A helical minibinder against the acidic loops of ribonuclease T1

A lone histidine, set among aspartate-rich loops, distinguished the site on ribonuclease T1 that a 78-residue, two-helix minibinder was modelled to cover. Structures and outcomes alike came from computational prediction, and nothing was measured in a laboratory.

Target sequence: MKAVATTFLLPLALAAPPNIFKRALPDHTPVNIPNFDGFDANCGGTTIAADDIFNAVAWGTNLQRAGQTVGSNNYPHYYGNGEAFKFQDDLCNQQPQNNRQEFPIVKGDTYDGDPDDAGLYRAIYVHDPNSQPDFEGNPTSTYCGTIYHAGSDNSFKGCDVST

Starting binder: DDAELIRLFRRLERLRDKIIEASRQLAELDSSDSDDEARRAFRETERRRLVNFLDGLREKYREVLRRFIAEYREMMAQ

Here is the predicted structure of the unmutated complex.
Amino acid sequence: MKAVATTFLLPLALAAPPNIFKRALPDHTPVNIPNFDGFDANCGGTTIAADDIFNAVAWGTNLQRAGQTVGSNNYPHYYGNGEAFKFQDDLCNQQPQNNRQEFPIVKGDTYDGDPDDAGLYRAIYVHDPNSQPDFEGNPTSTYCGTIYHAGSDNSFKGCDVST
Amino acid sequence: DDAELIRLFRRLERLRDKIIEASRQLAELDSSDSDDEARRAFRETERRRLVNFLDGLREKYREVLRRFIAEYREMMAQ
Repeated sequence: MKAVATTFLLPLALAAPPNIFKRALPDHTPVNIPNFDGFDANCGGTTIAADDIFNAVAWGTNLQRAGQTVGSNNYPHYYGNGEAFKFQDDLCNQQPQNNRQEFPIVKGDTYDGDPDDAGLYRAIYVHDPNSQPDFEGNPTSTYCGTIYHAGSDNSFKGCDVST
Repeated sequence: DDAELIRLFRRLERLRDKIIEASRQLAELDSSDSDDEARRAFRETERRRLVNFLDGLREKYREVLRRFIAEYREMMAQ
């Protein structure tokens, strides 16, 4: 269990991506989220970091604008608000709001389709994919809130979102 | 049999690609120059987020690498 295993485990090398048959995802690029105040969420006693929430919304927005999704559940996708959450932003509370999306939150990373990473926590946001980006090409999204699966039945509970 | 090792290896590849991408974007921000103060403030906020994102990705890479090594060792044992 020696040299061969070590050899295969090498490299955070600067190698070019090897896979010419892989469909390229978009870059992680800036997104304006003007109503995001930068607070952590508390989901049934678990703290979800503000940066992880922000990165989930931004990455979900990047994917939408590229016409792409990740994972077998095709994130980001429409969130119907069947639980009738009252978010702080009125845009998020419209019913229907066809541009309201959910996207998994991953600690220190962005969700890229691995089934082990989807976890319990979702960022809810609104993004109009036809909206005009700003002068630097940065789109805008509205943060709604953070929700999570607390039980075995796929229903959501709200995290502490400063109602 | 080898499915978990392959999955972990592909996850390492995706993390590497994200680290390379974020590092290039950080270098581009650091090389940019603008006399617009609002744009400078936006760039500094973005720079801080990229630095934090890179730190998170590097930590995740180390975690997944430890799992890959452990899985490989378990597979090679009787």

Initially, binder helix 1 presented R7, R11, R14 and K18 to the target's aspartates between D109 and D117, while E21 and Q25 met target H28. From helix 2, R49 and N52 reached target F54 and D51, and F53 and L57 lay against target D109. Each mutant was made from the best design so far, the incumbent, and only improvements were carried forward.

The Y61F mutant was a better predicted binder and became the incumbent. On helix 2, Y61 had grazed target P11, whereas phenylalanine, lacking the hydroxyl, made no lasting contact. The pose shifted, but the contacts did not explain the gain.

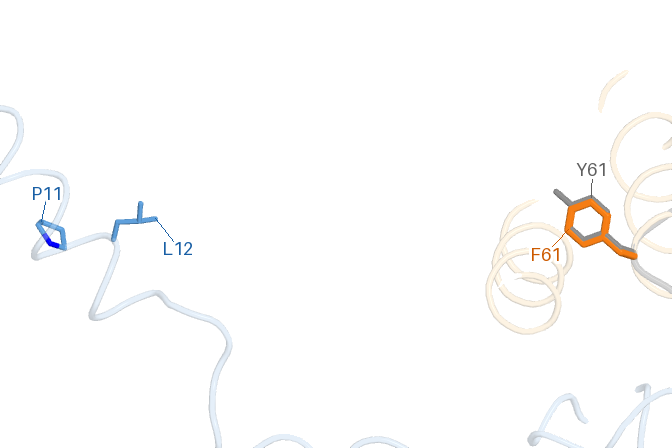
Y61F is shown near target P11 and L12, with the old side chain gray, the new one orange and target residues blue. Dashes in these pictures mark polar contacts in a single prediction; the text follows the consensus of the predictions, so the two can differ.

Combining L15R, R49F and L57N gave a far poorer predicted binder. L15 on helix 1 had brushed target D109, R49 had rested on target F54, and L57 had shared a backbone hydrogen bond with target G108. The mutant could not be placed reliably, perhaps because losing two leucines disturbed packing beside that loop.

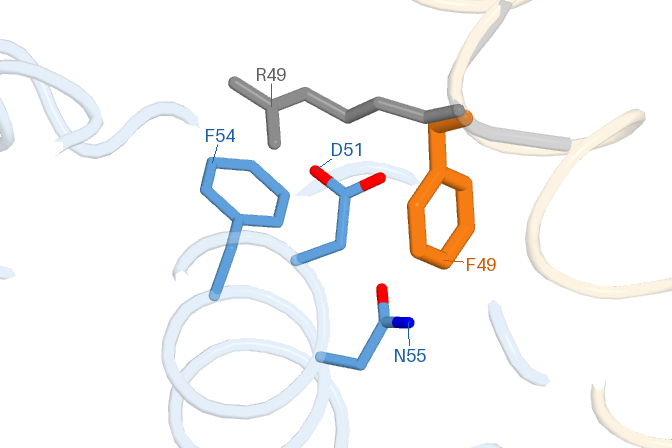
R49F is overlaid on the earlier pose beside target D51, F54 and N55.

With K18R, E21N and R39L, the design was a much poorer predicted binder and lacked a dependable pose. K18 had bridged target D109 and D112, E21 had hydrogen-bonded to target H28, and R39 on helix 2 had paired with target E136. Arginine preserved the charge at position 18, though its broader tip may have fitted badly.

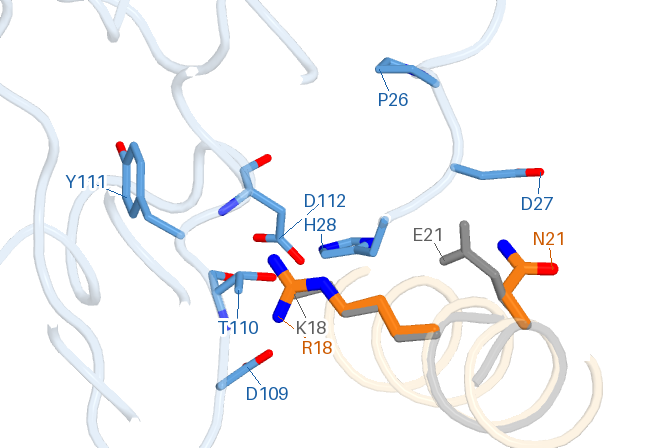
K18R and E21N are overlaid on the earlier pose near target H28, D109 and D112.

The mutant carrying K18E, F53Y and L57E was also a far poorer predicted binder, with no trustworthy placement. All three original residues had contacted target D109, so repulsion of the two new carboxylates was a plausible cause.

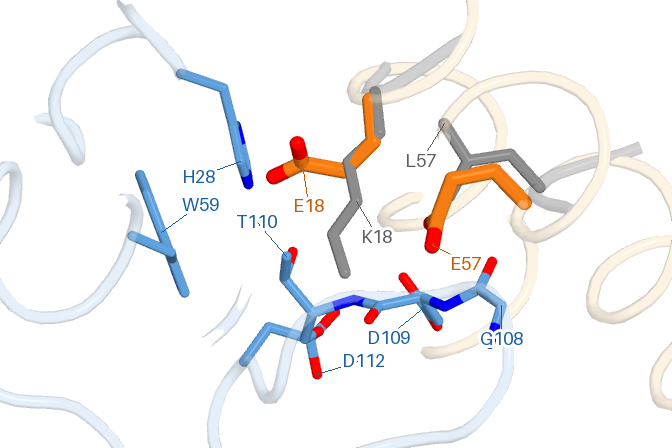
K18E and L57E are superimposed on the earlier pose near target G108, D109 and D112.

F42K, R49I and N52H, all on helix 2, produced a much poorer predicted binder. F42 had packed against target F135 and E136, whereas lysine bonded to target N32 and E136. I49 still touched target F54, and H52 hydrogen-bonded to target D52. The new polar contacts apparently could not offset the lost aromatic packing and the separation of binder E21 from target H28.

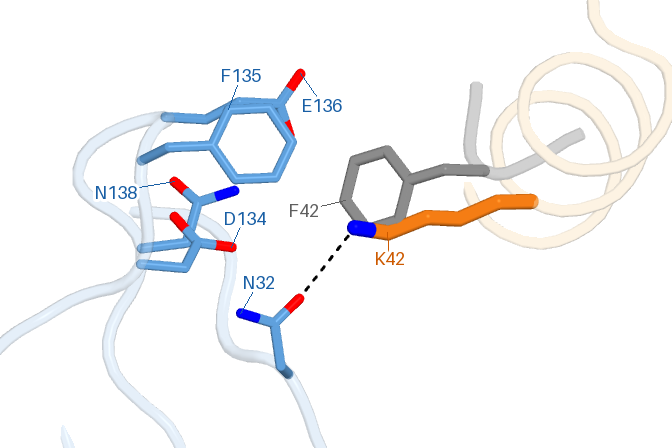
F42K is shown with target N32, F135 and E136.

Together, R11K, R43K and R49Y made a far poorer predicted binder. K11 added target D114 to the existing bridge with D117, and Y49 stayed on target F54, but position 43 on helix 2 lost its bridge to target E136. The pose moved, and reduced packing by binder R14, K18 and E21 may have outweighed new salt bridges from K60.

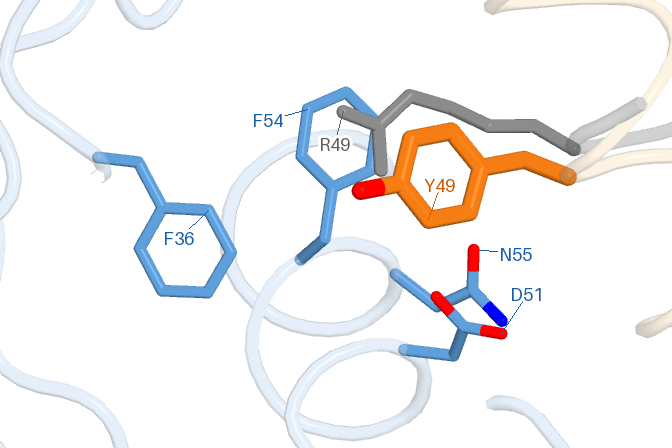
R49Y appears among target F36, D51, F54 and N55.

The E21P, F53K and L57R mutant was a much poorer predicted binder whose position remained uncertain. Proline probably strained helix 1 opposite target H28, while flexible cations replaced the hydrophobic side chains that had covered target D109.

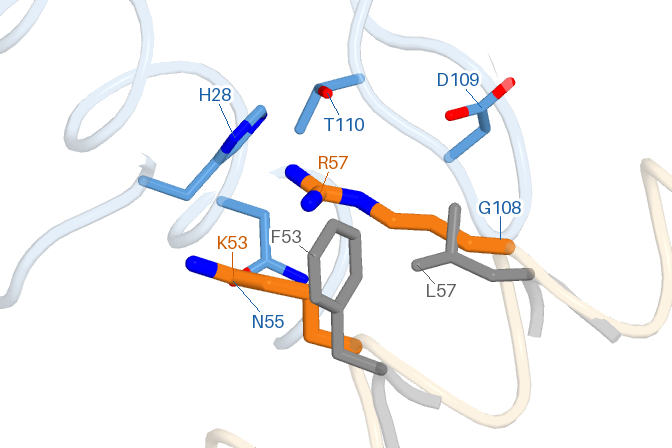
F53K and L57R are laid onto the earlier pose beside target G108, D109 and T110.

Introducing L15Y, E21L and R39I yielded a far poorer predicted binder, again without a reliable pose. Leucine could not reproduce the side-chain hydrogen bonding of E21 to target H28, nor isoleucine the bridge from R39 to target E136, which suggested that hydrophobic replacements suited these polar partners badly.

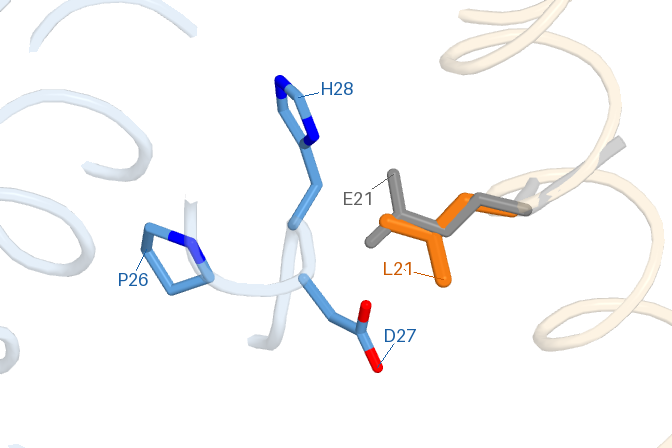
E21L is laid onto the earlier pose near target P26, D27 and H28.

Three leucines, introduced as F42L, R43L and R49L, made a much poorer predicted binder with no credible placement. They removed the ring against target F135, a charge facing target E136 and the long side chain across target F54, and any of these losses could have mattered.

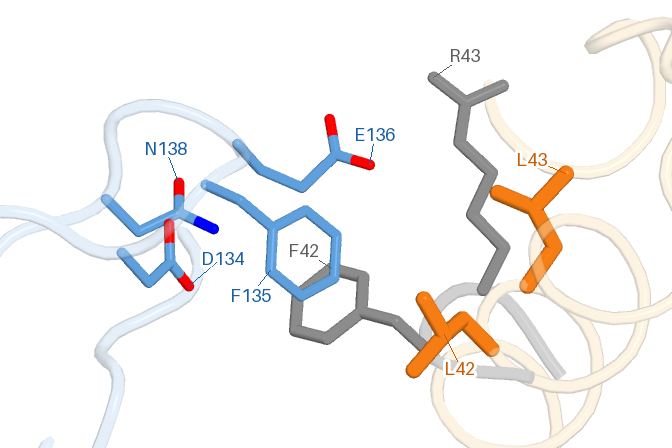
F42L and R43L are overlaid on the earlier pose near target F135 and E136.

The combination of I19R, E46R and the reversion F61Y was a better predicted binder and became the incumbent. Positions 19, on helix 1, and 61 had no persistent target contact, and R46 on helix 2 lay against target P30 as glutamate had. Binder R67 gained a bridge to target D116, while F53 left target H28. Greater positive charge may have suited the acidic surface, but no substitution was isolated.

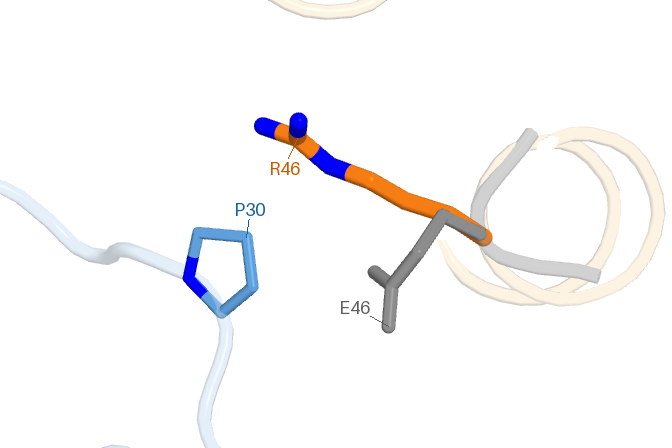
E46R is shown against target P30.

A38L, R39S and N52D together gave a far poorer predicted binder. Position 38 lost its faint contact with target F135, position 39 its bridge to target E136, and position 52 its hydrogen bond to target D51, which aspartate would be expected to repel. In the altered pose, binder F42 also left F135.

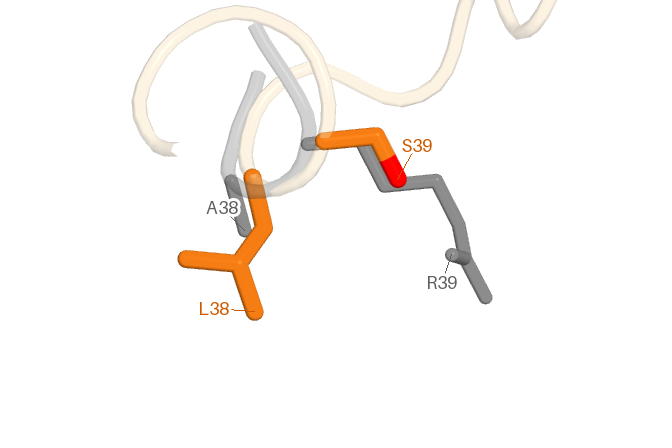
R39S and A38L are shown with the old binder laid onto the new pose and no target residue close enough to draw.

The mutant bearing R11E, E21R and F42V was a much poorer predicted binder. R11 had by then bridged target D109, D112 and D117, and glutamate instead put like charge beside D109. R21 lost target H28, although V42 still touched target F135. The pose shifted and binder R7 lost its bridges, consistent with repulsion from the acidic loop.

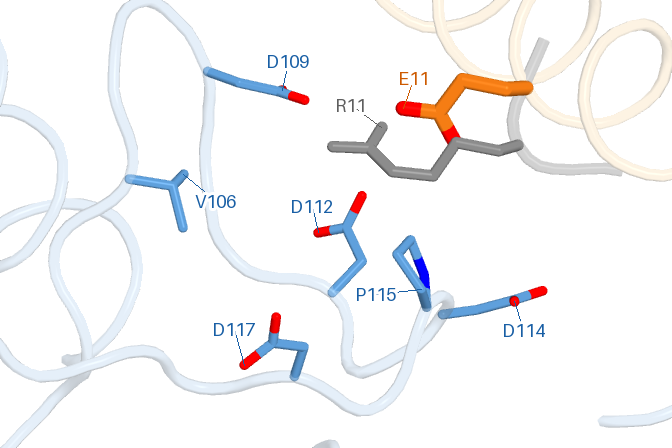
R11E is shown among target D109, D112, D114 and D117.

With R49H, N52D and R67L, the design was a far poorer predicted binder and could not be positioned with confidence. R49 and N52 had bonded to target D51, and R67 to target D116. Removing two cations and adding an anion probably spoiled that charge complementarity.

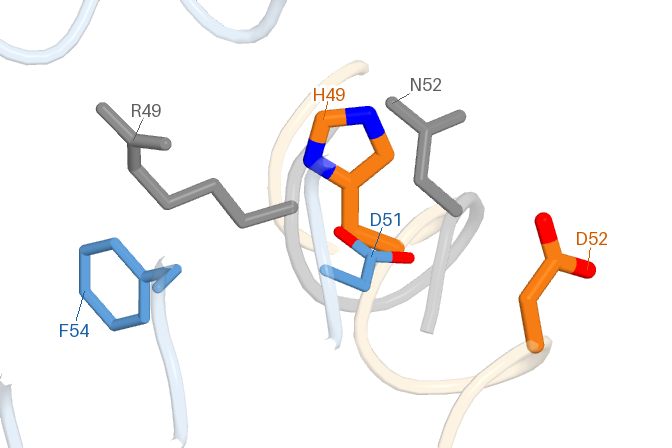
R49H and N52D appear beside target D51 and F54.

F9Y alone left predicted binding essentially unchanged and was not retained. Neither ring made sustained target contact from this helix 1 position.

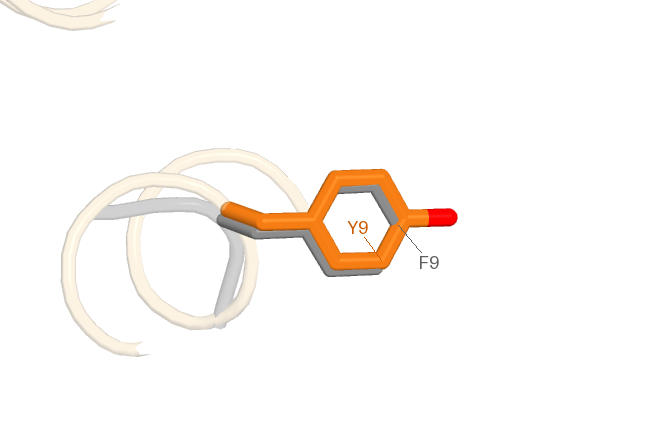
F9Y is shown with no target residue near enough to draw.

Joined by R11K and Q25Y, F9Y gave a better predicted binder, and all three passed into the incumbent. K11 kept arginine's salt bridges and added packing against target D112. Y25 exchanged glutamine's hydrogen bond to the target H28 backbone for hydrogen bonding and packing with target D27, and binder K60 settled against target D109. The earlier neutrality of F9Y pointed to the other two substitutions without separating them, and R11K had also appeared in a much poorer mutant.

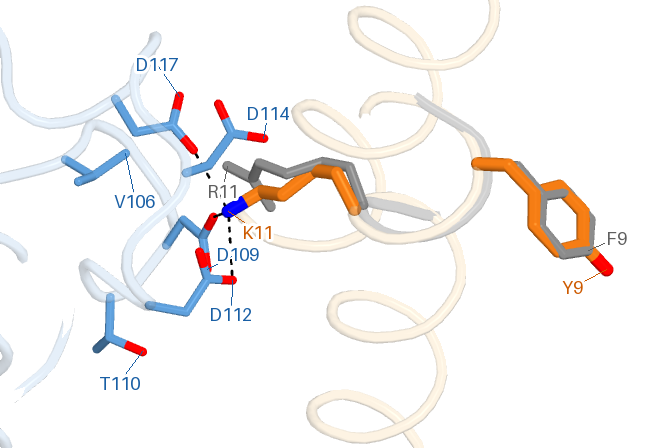
R11K and F9Y are shown with target D109, D112, D114 and D117.

The E21S, R49I and K60R mutant was a poorer predicted binder. Serine kept the hydrogen bond to the backbone of target H28 but lost its side chain, and isoleucine kept packing on target F54 but forfeited the bridge to target D51. An added bridge from R60 to target D109 seemingly did not compensate.

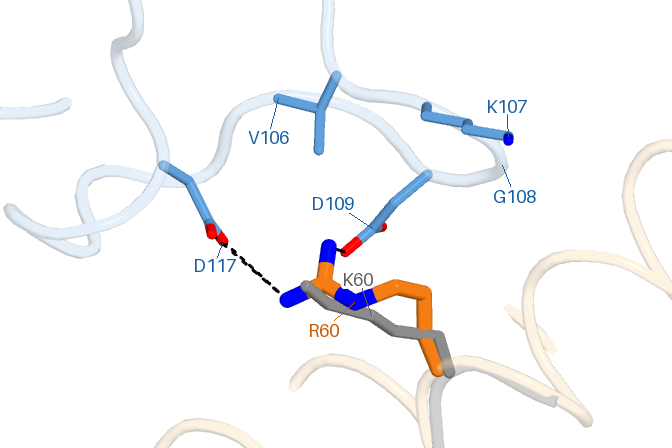
K60R is shown near target D109 and D117, with the old binder laid onto the new pose.

The single substitution K18H made a far poorer predicted binder. Lysine had bridged target D109 and D112 and hydrogen-bonded to both backbone and side chain of target T110. Histidine managed only packing on target H28 and a hydrogen bond to D109, and binder R14 lost target D114. Shorter and mostly neutral, histidine probably could not replace an ammonium group among these oxygens.

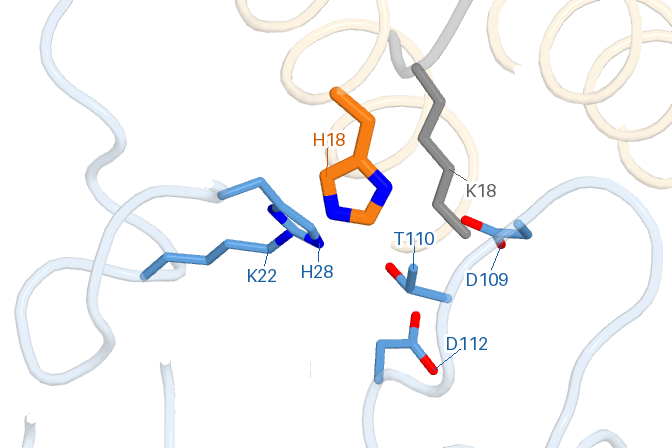
K18H is shown with target H28, D109, T110 and D112.

The best design overall carried F9Y, R11K, I19R, Q25Y and E46R, and was a far better predicted binder than the start, with a confidently modelled interface.

Final binder: DDAELIRLYRKLERLRDKRIEASRYLAELDSSDSDDEARRAFRETRRRRLVNFLDGLREKYREVLRRFIAEYREMMAQ

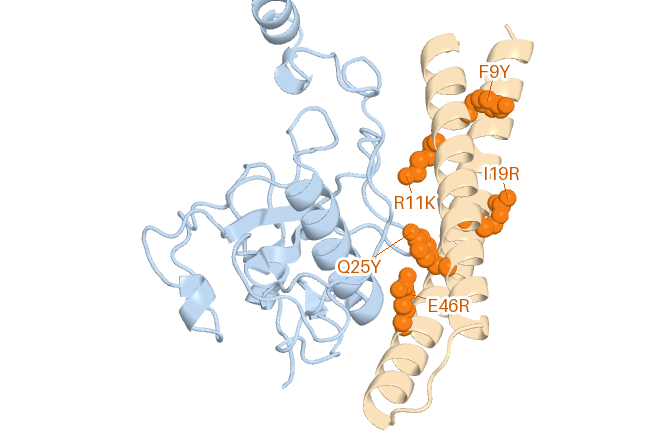
The final complex is shown with the target pale blue, the binder pale orange and side chains differing from the start as orange spheres.

The predictions favored a cationic face on helix 1, with R7, K11, R14 and K18 meeting the target's aspartate loop. Lysine at 18 had the clearest support, since most other preferences rested on combined substitutions. They also favored glutamate at 21 for target H28 and tyrosine at 25 for target D27. On helix 2, the preferred designs kept hydrophobic F42 against target F135 and F53 and L57 against target D109, with R39 facing target E136, R49 and N52 facing target D51, and R67 facing target D116. The predictions argued against adding carboxylates beside target aspartates, placing proline within helix 1, and trading salt-bridging residues for hydrophobic ones.